# Nanobody design against an actinomycete polyketide cyclase

The target is a polyketide cyclase from Actinomycetes, possibly one domain of it: MSQQGPPSAQASITINADPAEVYALITDLPTLASLAEETHAMEWSKGDRAQPGAVFKGQNRNGSRTWTTTCTVTEAEPGRTFAFDVRSLAVPVAHWRYDIVAGDGGCTVTERTWDKRPGWFRKPASMATGVKNRDAANAEHIRVTLRRLKEKAESVRTA

The starting binder is a nanobody (VHH): QVQLVESGGGLVQPGGSLRLSCAASGSISRSALRGWYRQAPGKQRELVAHISETGDPRYADSVKGRFTISRDNAKNTVYLQMNSLKPEDTAVYYCNERRFPPFGGGPPPGGDYESWGQGTQVTVSS

In silico complex, binder last:
Amino acid sequence: MSQQGPPSAQASITINADPAEVYALITDLPTLASLAEETHAMEWSKGDRAQPGAVFKGQNRNGSRTWTTTCTVTEAEPGRTFAFDVRSLAVPVAHWRYDIVAGDGGCTVTERTWDKRPGWFRKPASMATGVKNRDAANAEHIRVTLRRLKEKAESVRTA
Amino acid sequence: QVQLVESGGGLVQPGGSLRLSCAASGSISRSALRGWYRQAPGKQRELVAHISETGDPRYADSVKGRFTISRDNAKNTVYLQMNSLKPEDTAVYYCNERRFPPFGGGPPPGGDYESWGQGTQVTVSS
Repeated sequence: MSQQGPPSAQASITINADPAEVYALITDLPTLASLAEETHAMEWSKGDRAQPGAVFKGQNRNGSRTWTTTCTVTEAEPGRTFAFDVRSLAVPVAHWRYDIVAGDGGCTVTERTWDKRPGWFRKPASMATGVKNRDAANAEHIRVTLRRLKEKAESVRTA
Repeated sequence: QVQLVESGGGLVQPGGSLRLSCAASGSISRSALRGWYRQAPGKQRELVAHISETGDPRYADSVKGRFTISRDNAKNTVYLQMNSLKPEDTAVYYCNERRFPPFGGGPPPGGDYESWGQGTQVTVSS
């Protein structure tokens, strides 16, 4: 059982690049960091590449606040799947997953997230925002990051 | 922290137009999702429109075709052009910003960061 219920948010994009090329990009930590936020550094802290049980850490900054995100790889199937569990300090926050499916002349990449945060960890957004609006906003953010991946993968292919 | 300041609200007759502005200052995030919510007396605050960092808008069904959201990144300002206003549009309009920590991993209390303006009143009355 690779998933735990329906994802909180997801989106897909078609990329005119081979599945292996796309997989190499999302498992290259500098590239992965650039898709989320270009200001973040990422490095392996257990293992040295994408494989189950490997751990990578993101160094994050927002104004004067800095913090570390710890990600444990749960699946790493070359050209197909890269998935990891996300913790902030000791608190689980998300499960994140990329799936790559070969197609005519390229591939379709689906990015999914599952919100794992306990209720006390979430900032209480206004109750009017609600889960539905939050999930829609996260899906839109995923679409933006997928567009960045597409641009990078297709520029590498034409080089 | 980001500070959001709305302006442009007021009293207008049905069929009229208003343009709301939301200026952001302080800790600016260019990747944040910016938008507008509204709340009428006795009702829940509802999404009106939001716009992504790349300018992709989304609208509530009740305002499609009448309202236009836009973003000027140089001025850190988001606009809501409201045309063909109806009495049902009467509400306090709130500017909103939502940030996205890397893979959802913000510091505790973490997760989606939201910031709100103080609101601006829009009244559509004959």

The site combines strands, helices and loops of the target. The binder's long CDR3 runs along the strands, with F103 among target residues L32, M42, F84, V86 and W96. CDR2 forms salt bridges with R147 and R148 on a target helix, and CDR1 meets the target loop carrying E37. Numbering is sequential along each chain and follows no antibody scheme.

Nothing here is measured in a lab: both the structures and the effects of mutations are computed. Each design makes one mutation in the binder and is compared with the working design, the best so far.

## 1. G104→I

G104 in CDR3 only grazes target residues V93 and W96. With isoleucine here, the modelled interaction gets much weaker, and G104 stays.

The binder can no longer be placed reliably on the target. Few contacts need not mean spare room: this glycine probably lies in a tight space, or adopts a backbone shape that a branched residue resists.

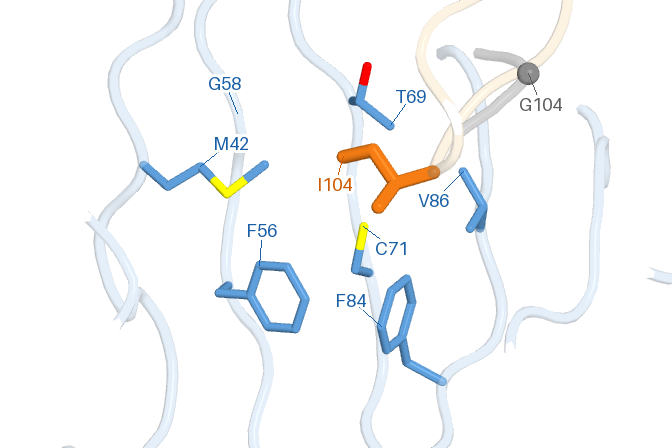
G104→I laid onto the earlier design's pose near target M42, T69, F84 and V86, with the old side chain gray, the new one orange and target residues blue. These views use one predicted model apiece and draw its polar contacts as dashes; the discussion ignores those that don't recur across predictions.

## 2. G110→K

G110, further along CDR3, shares a backbone-to-backbone hydrogen bond with target F121. Lysine leaves the modelled interaction about the same and is not adopted.

The hydrogen bond is gone, and K110 sits near the like-charged R65 of the target. Neither seems to cost much, perhaps because this part of the loop can adjust.

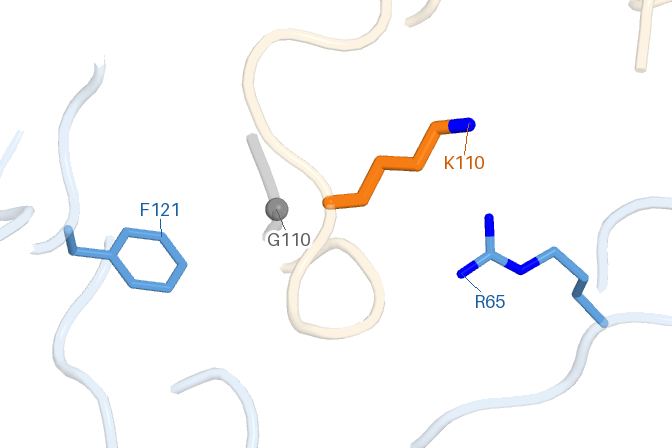
G110→K with target R65 and F121.

## 3. G105→F

G105 in CDR3 makes backbone hydrogen bonds with the target strand residues W67 and T69. Phenylalanine makes the modelled interaction far weaker, so the working design keeps its glycine.

No dependable binding arrangement emerges. Backbone bonding requires a close approach, which an aromatic ring probably obstructs.

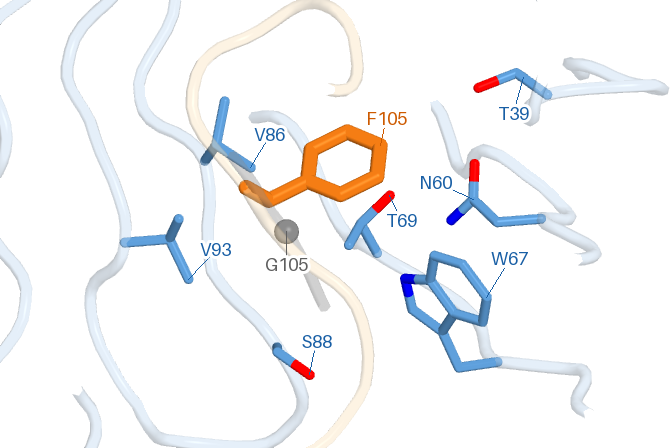
G105→F with target N60, W67, T69, V86 and S88.

## 4. S27→G

S27 in CDR1 brushes target N62. Removing its side chain has no clear effect on the modelled interaction, and the mutation is set aside.

G27 has no lasting contact with the target, and binder F103 loses touch with target V86. The serine appears to contribute little at this edge of the site.

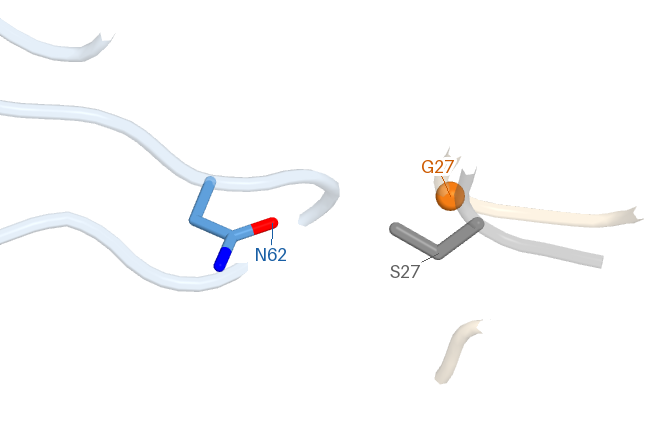
S27→G with target N62.

## 5. P107→I

P107 in CDR3 rests against target R65 and W67. The modelled interaction holds steady with isoleucine, and the working design is unchanged.

I107 keeps both contacts, while binder D112 gains one with target K123. Its hydrocarbon side chain seems able to stand in for the proline ring.

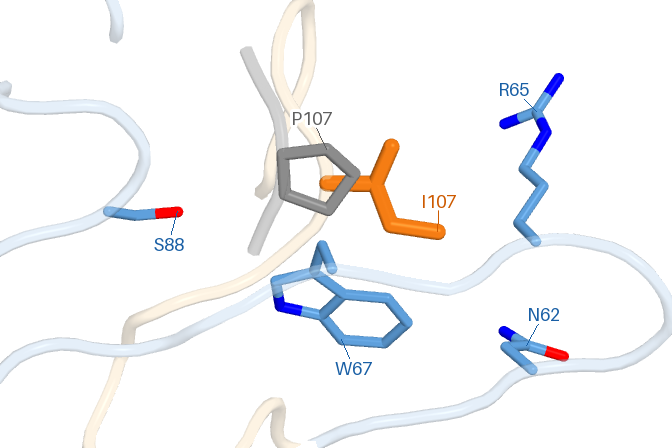
P107→I with target N62, R65, W67 and S88.

## 6. P107→R

The same proline, lying on target R65 and W67, now becomes arginine. The modelled interaction is essentially unchanged, and proline stays.

R107 touches both residues despite sharing a positive charge with R65. Arginine's long carbon stem can supply packing, which may matter more here than the charge at its tip.

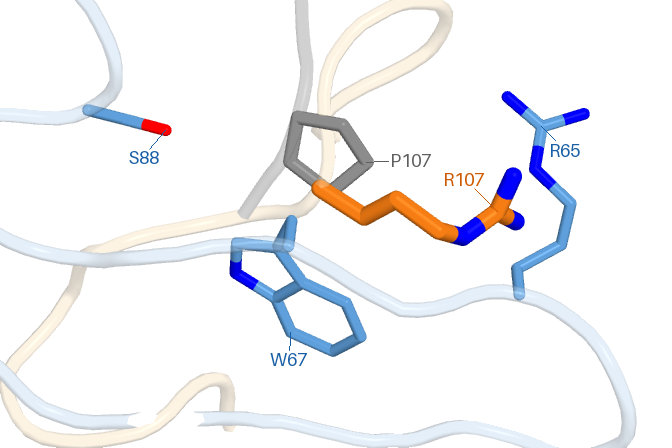
P107→R with target R65, W67 and S88.

## 7. P108→V

The next proline of CDR3, P108, leans on target L89. With valine the modelled interaction gets stronger, and this becomes the working design.

V108 only skims target R65, and the contact between binder F103 and target V86 disappears, so the contacts do not explain the gain. One possibility is that removing proline's backbone constraint lets the loop settle better.

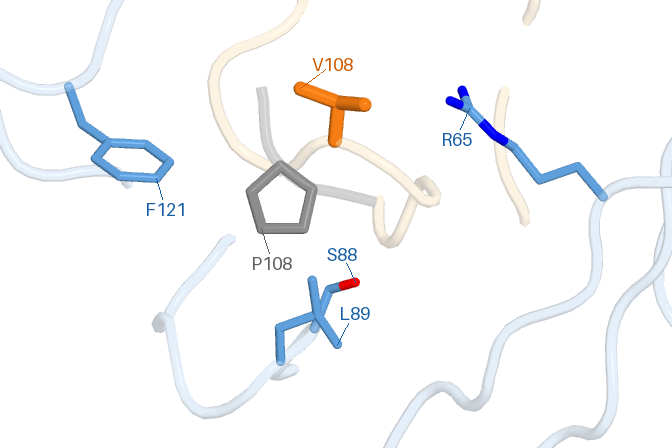
P108→V with target R65, S88, L89 and F121.

## 8. E114→D

E114, late in CDR3, lies against target T129 and hydrogen-bonds to it. Shortening it to aspartate makes no real difference to the modelled interaction, so E114 remains.

D114 hardly reaches T129. However, binder R98 picks up a hydrogen bond to that residue and binder D112 meets target S126, which may make up for the loss.

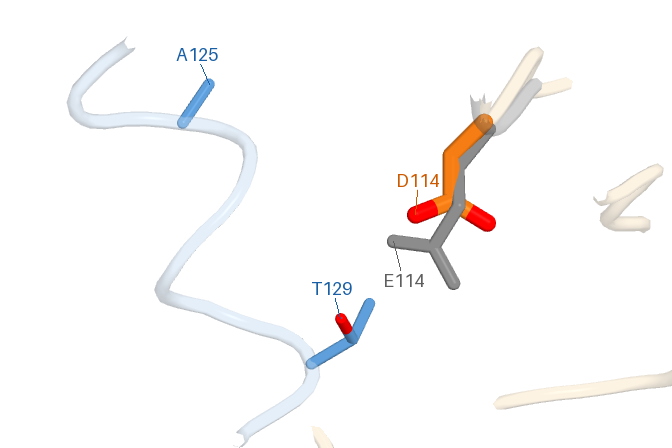
E114→D with target A125 and T129.

## 9. G106→H

G106 in CDR3 hydrogen-bonds through its backbone to target S88. The modelled interaction gets much weaker with histidine, and the mutation is dropped.

The prediction fails to settle on a trustworthy complex. As at positions 104 and 105, the likely cause is a large side chain where the loop needs glycine's small size or backbone freedom.

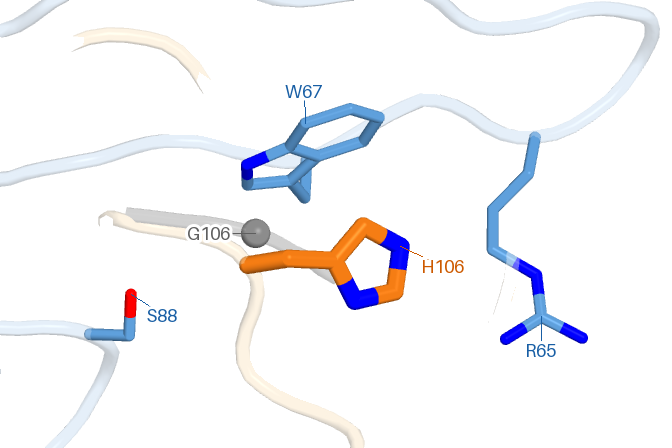
G106→H with target R65, W67 and S88.

## 10. S29→T

In the working design, S29 of CDR1 hydrogen-bonds to target E37. Threonine makes the modelled interaction stronger and is carried forward alongside V108.

T29 bonds to target N62 instead. Binder S27 and R99 lose their hydrogen bonds to N62, though R99 now rests against it, and binder R98 comes near the like-charged target R134. This reshuffle offers no obvious net gain, but threonine's branched side chain may fit the space better or steady CDR1.

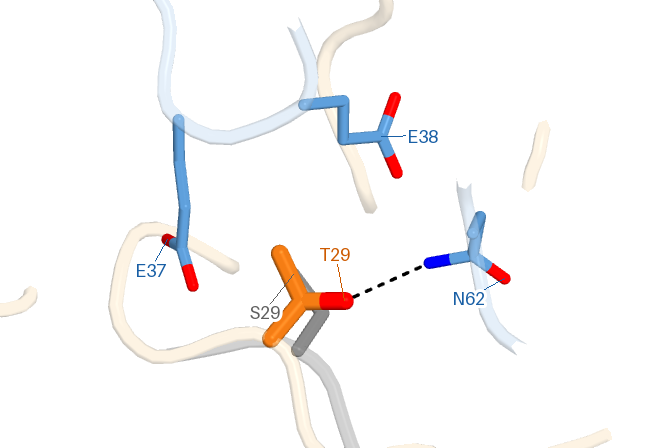
S29→T with target E37, E38 and N62.

## 11. S52→N

S52 in CDR2 sits against E140 on a target helix. The modelled interaction gets stronger with asparagine, which joins T29 and V108 in the working design.

N52 keeps that contact, adds a hydrogen bond to E140 and reaches target V144. The longer amide side chain plausibly suits a surface with an acidic group beside a nonpolar one.

CDR3 shifts too and may share in the gain. Binder P109 now meets target S88 and V91 and makes a backbone hydrogen bond with target R117. Meanwhile, binder V108 leaves target S88 and F121, and binder D112 loses its salt bridge to R117.

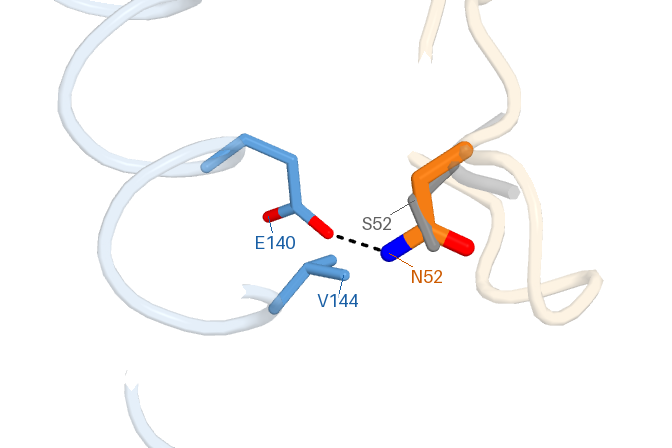
S52→N with target E140 and V144.

## 12. T29→S

With N52 in place, binder T29 lies against target E37. Returning it to serine makes the modelled interaction weaker, so threonine stays.

S29 recovers its hydrogen bond to E37. Binder S27 again bonds to target N62 and binder R98 touches target A137, but binder N52 loses its packing against target E140. Threonine now outperforms serine in two backgrounds, suggesting that its extra methyl group is worth more than the restored hydrogen bonds.

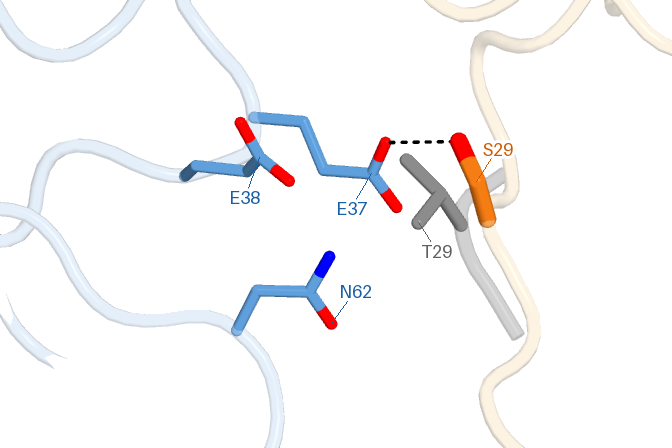
T29→S with target E37, E38 and N62.

## 13. F100→T

F100 in CDR3 covers A137, N138 and H141 on a target helix. With threonine the modelled interaction gets weaker, and F100 is retained.

T100 still touches N138 and H141, and it hydrogen-bonds to the backbone of A137 and N138 and to the N138 side chain. Elsewhere, binder L33, Y37 and R45 gain contacts, while binder S31 and E53 lose packing against target E37 and V144, respectively. The new polar bonds probably cannot replace the broad surface that the aromatic ring buries.

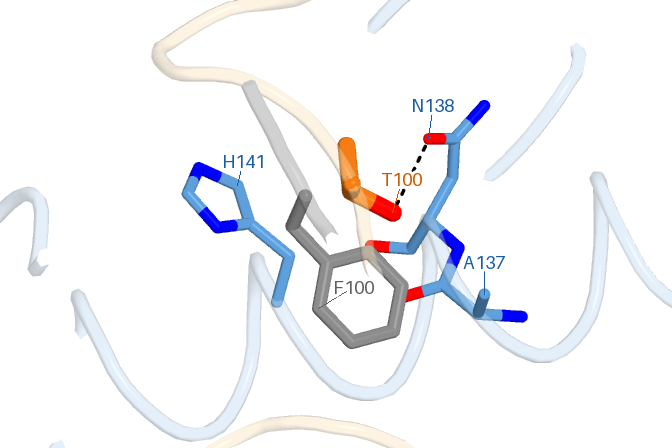
F100→T with target A137, N138 and H141.

## 14. P107→V

Binder P107 still rests on target R65 and W67 in the working design. Valine here gives a weaker modelled interaction and is not kept.

V107 touches W67 but not R65, and binder P109 loses its contacts with target S88, V91 and R117. Valine may lack both proline's ring shape and the reach of isoleucine or arginine, although those two were tried in an earlier background.

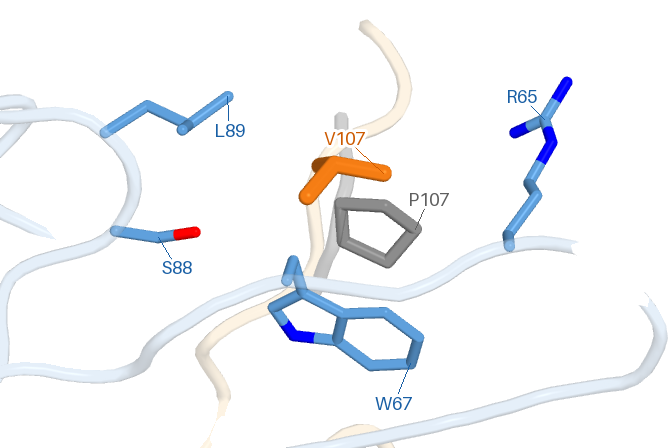
P107→V with target R65, W67, S88 and L89.

## 15. T29→I

Binder T29, which lies against target E37, is changed to isoleucine. The modelled interaction stays level, and the working design keeps threonine.

I29 spreads across target E37, E38 and N62. Binder S27 gains a hydrogen bond to N62 and binder F103 touches target V86 again, but binder R99 loses a salt bridge with E38. Since isoleucine has no hydroxyl, the branched shape it shares with threonine is the likelier advantage over serine.

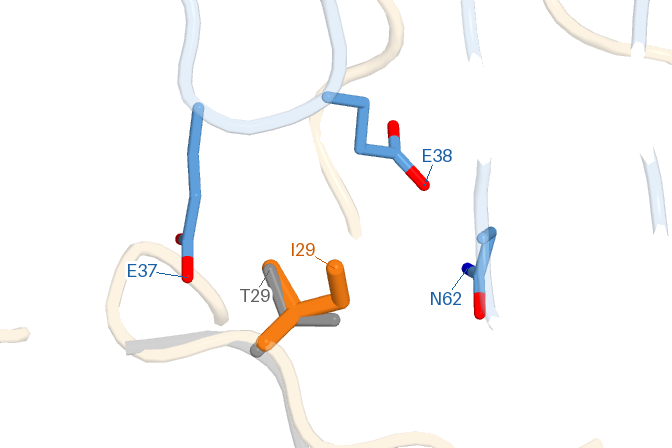
T29→I with target E37, E38 and N62.

## 16. P107→A

Alanine replaces binder P107, the residue that spans target R65 and W67. The modelled interaction becomes far weaker, and proline remains.

There is no reliable model of this complex from which to read contacts. Alanine has neither a ring to constrain the backbone nor much surface to offer, so it may leave the neighbouring glycine stretch poorly anchored.

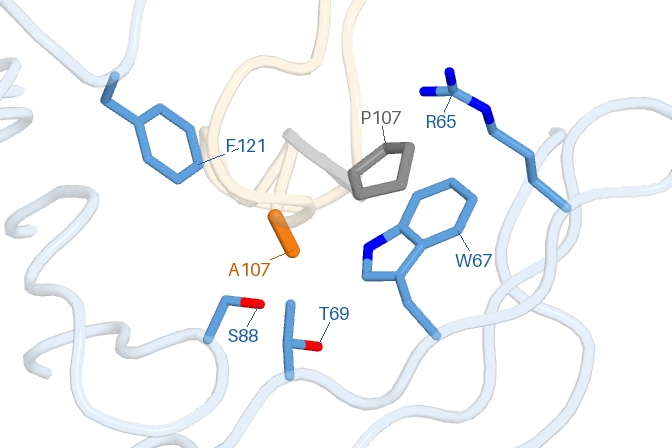
P107→A with target R65, W67, T69, S88 and F121.

## The final design

The best design overall comes from design 11 and carries S29→T, S52→N and P108→V. Its modelled interaction is much stronger than that of the starting binder, though the predicted interface is only moderately confident.

Final sequence: QVQLVESGGGLVQPGGSLRLSCAASGSITRSALRGWYRQAPGKQRELVAHINETGDPRYADSVKGRFTISRDNAKNTVYLQMNSLKPEDTAVYYCNERRFPPFGGGPVPGGDYESWGQGTQVTVSS

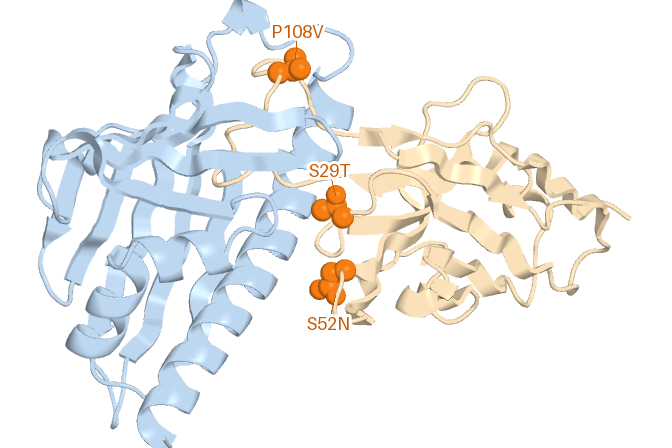
The whole final complex, with the target pale blue, the binder pale orange and the side chains that differ from the start as orange spheres.

## What this target wants from a binder

The predictions favor a CDR3 that stays slim where it crosses the target's strands. Keep glycine at binder positions 104 to 106, where the backbone bonds to target W67 and S88, and avoid bulky residues there. Binder F103 sits just before this stretch in a hydrophobic pocket of target L32, M42, F84 and W96, although no mutation tests its role.

Binder position 107 appears to need a side chain that spans target R65 and W67. Proline serves, as do isoleucine and arginine in the starting background, while valine and especially alanine are disfavored. Valine is preferred to proline at 108. Against the target's A137, N138 and H141, binder position 100 does better with an aromatic ring than with a small hydrogen-bonding residue.

In CDR1, the predictions favor threonine or isoleucine over serine at position 29, beside target E37. In CDR2, they favor asparagine at 52, facing target E140 and V144. The salt bridges from binder E53 and D56 to target R148 and R147 are present in both the starting and final models but are untested. Binder positions 27, 110 and 114 each tolerate the one mutation tried, with no predicted gain.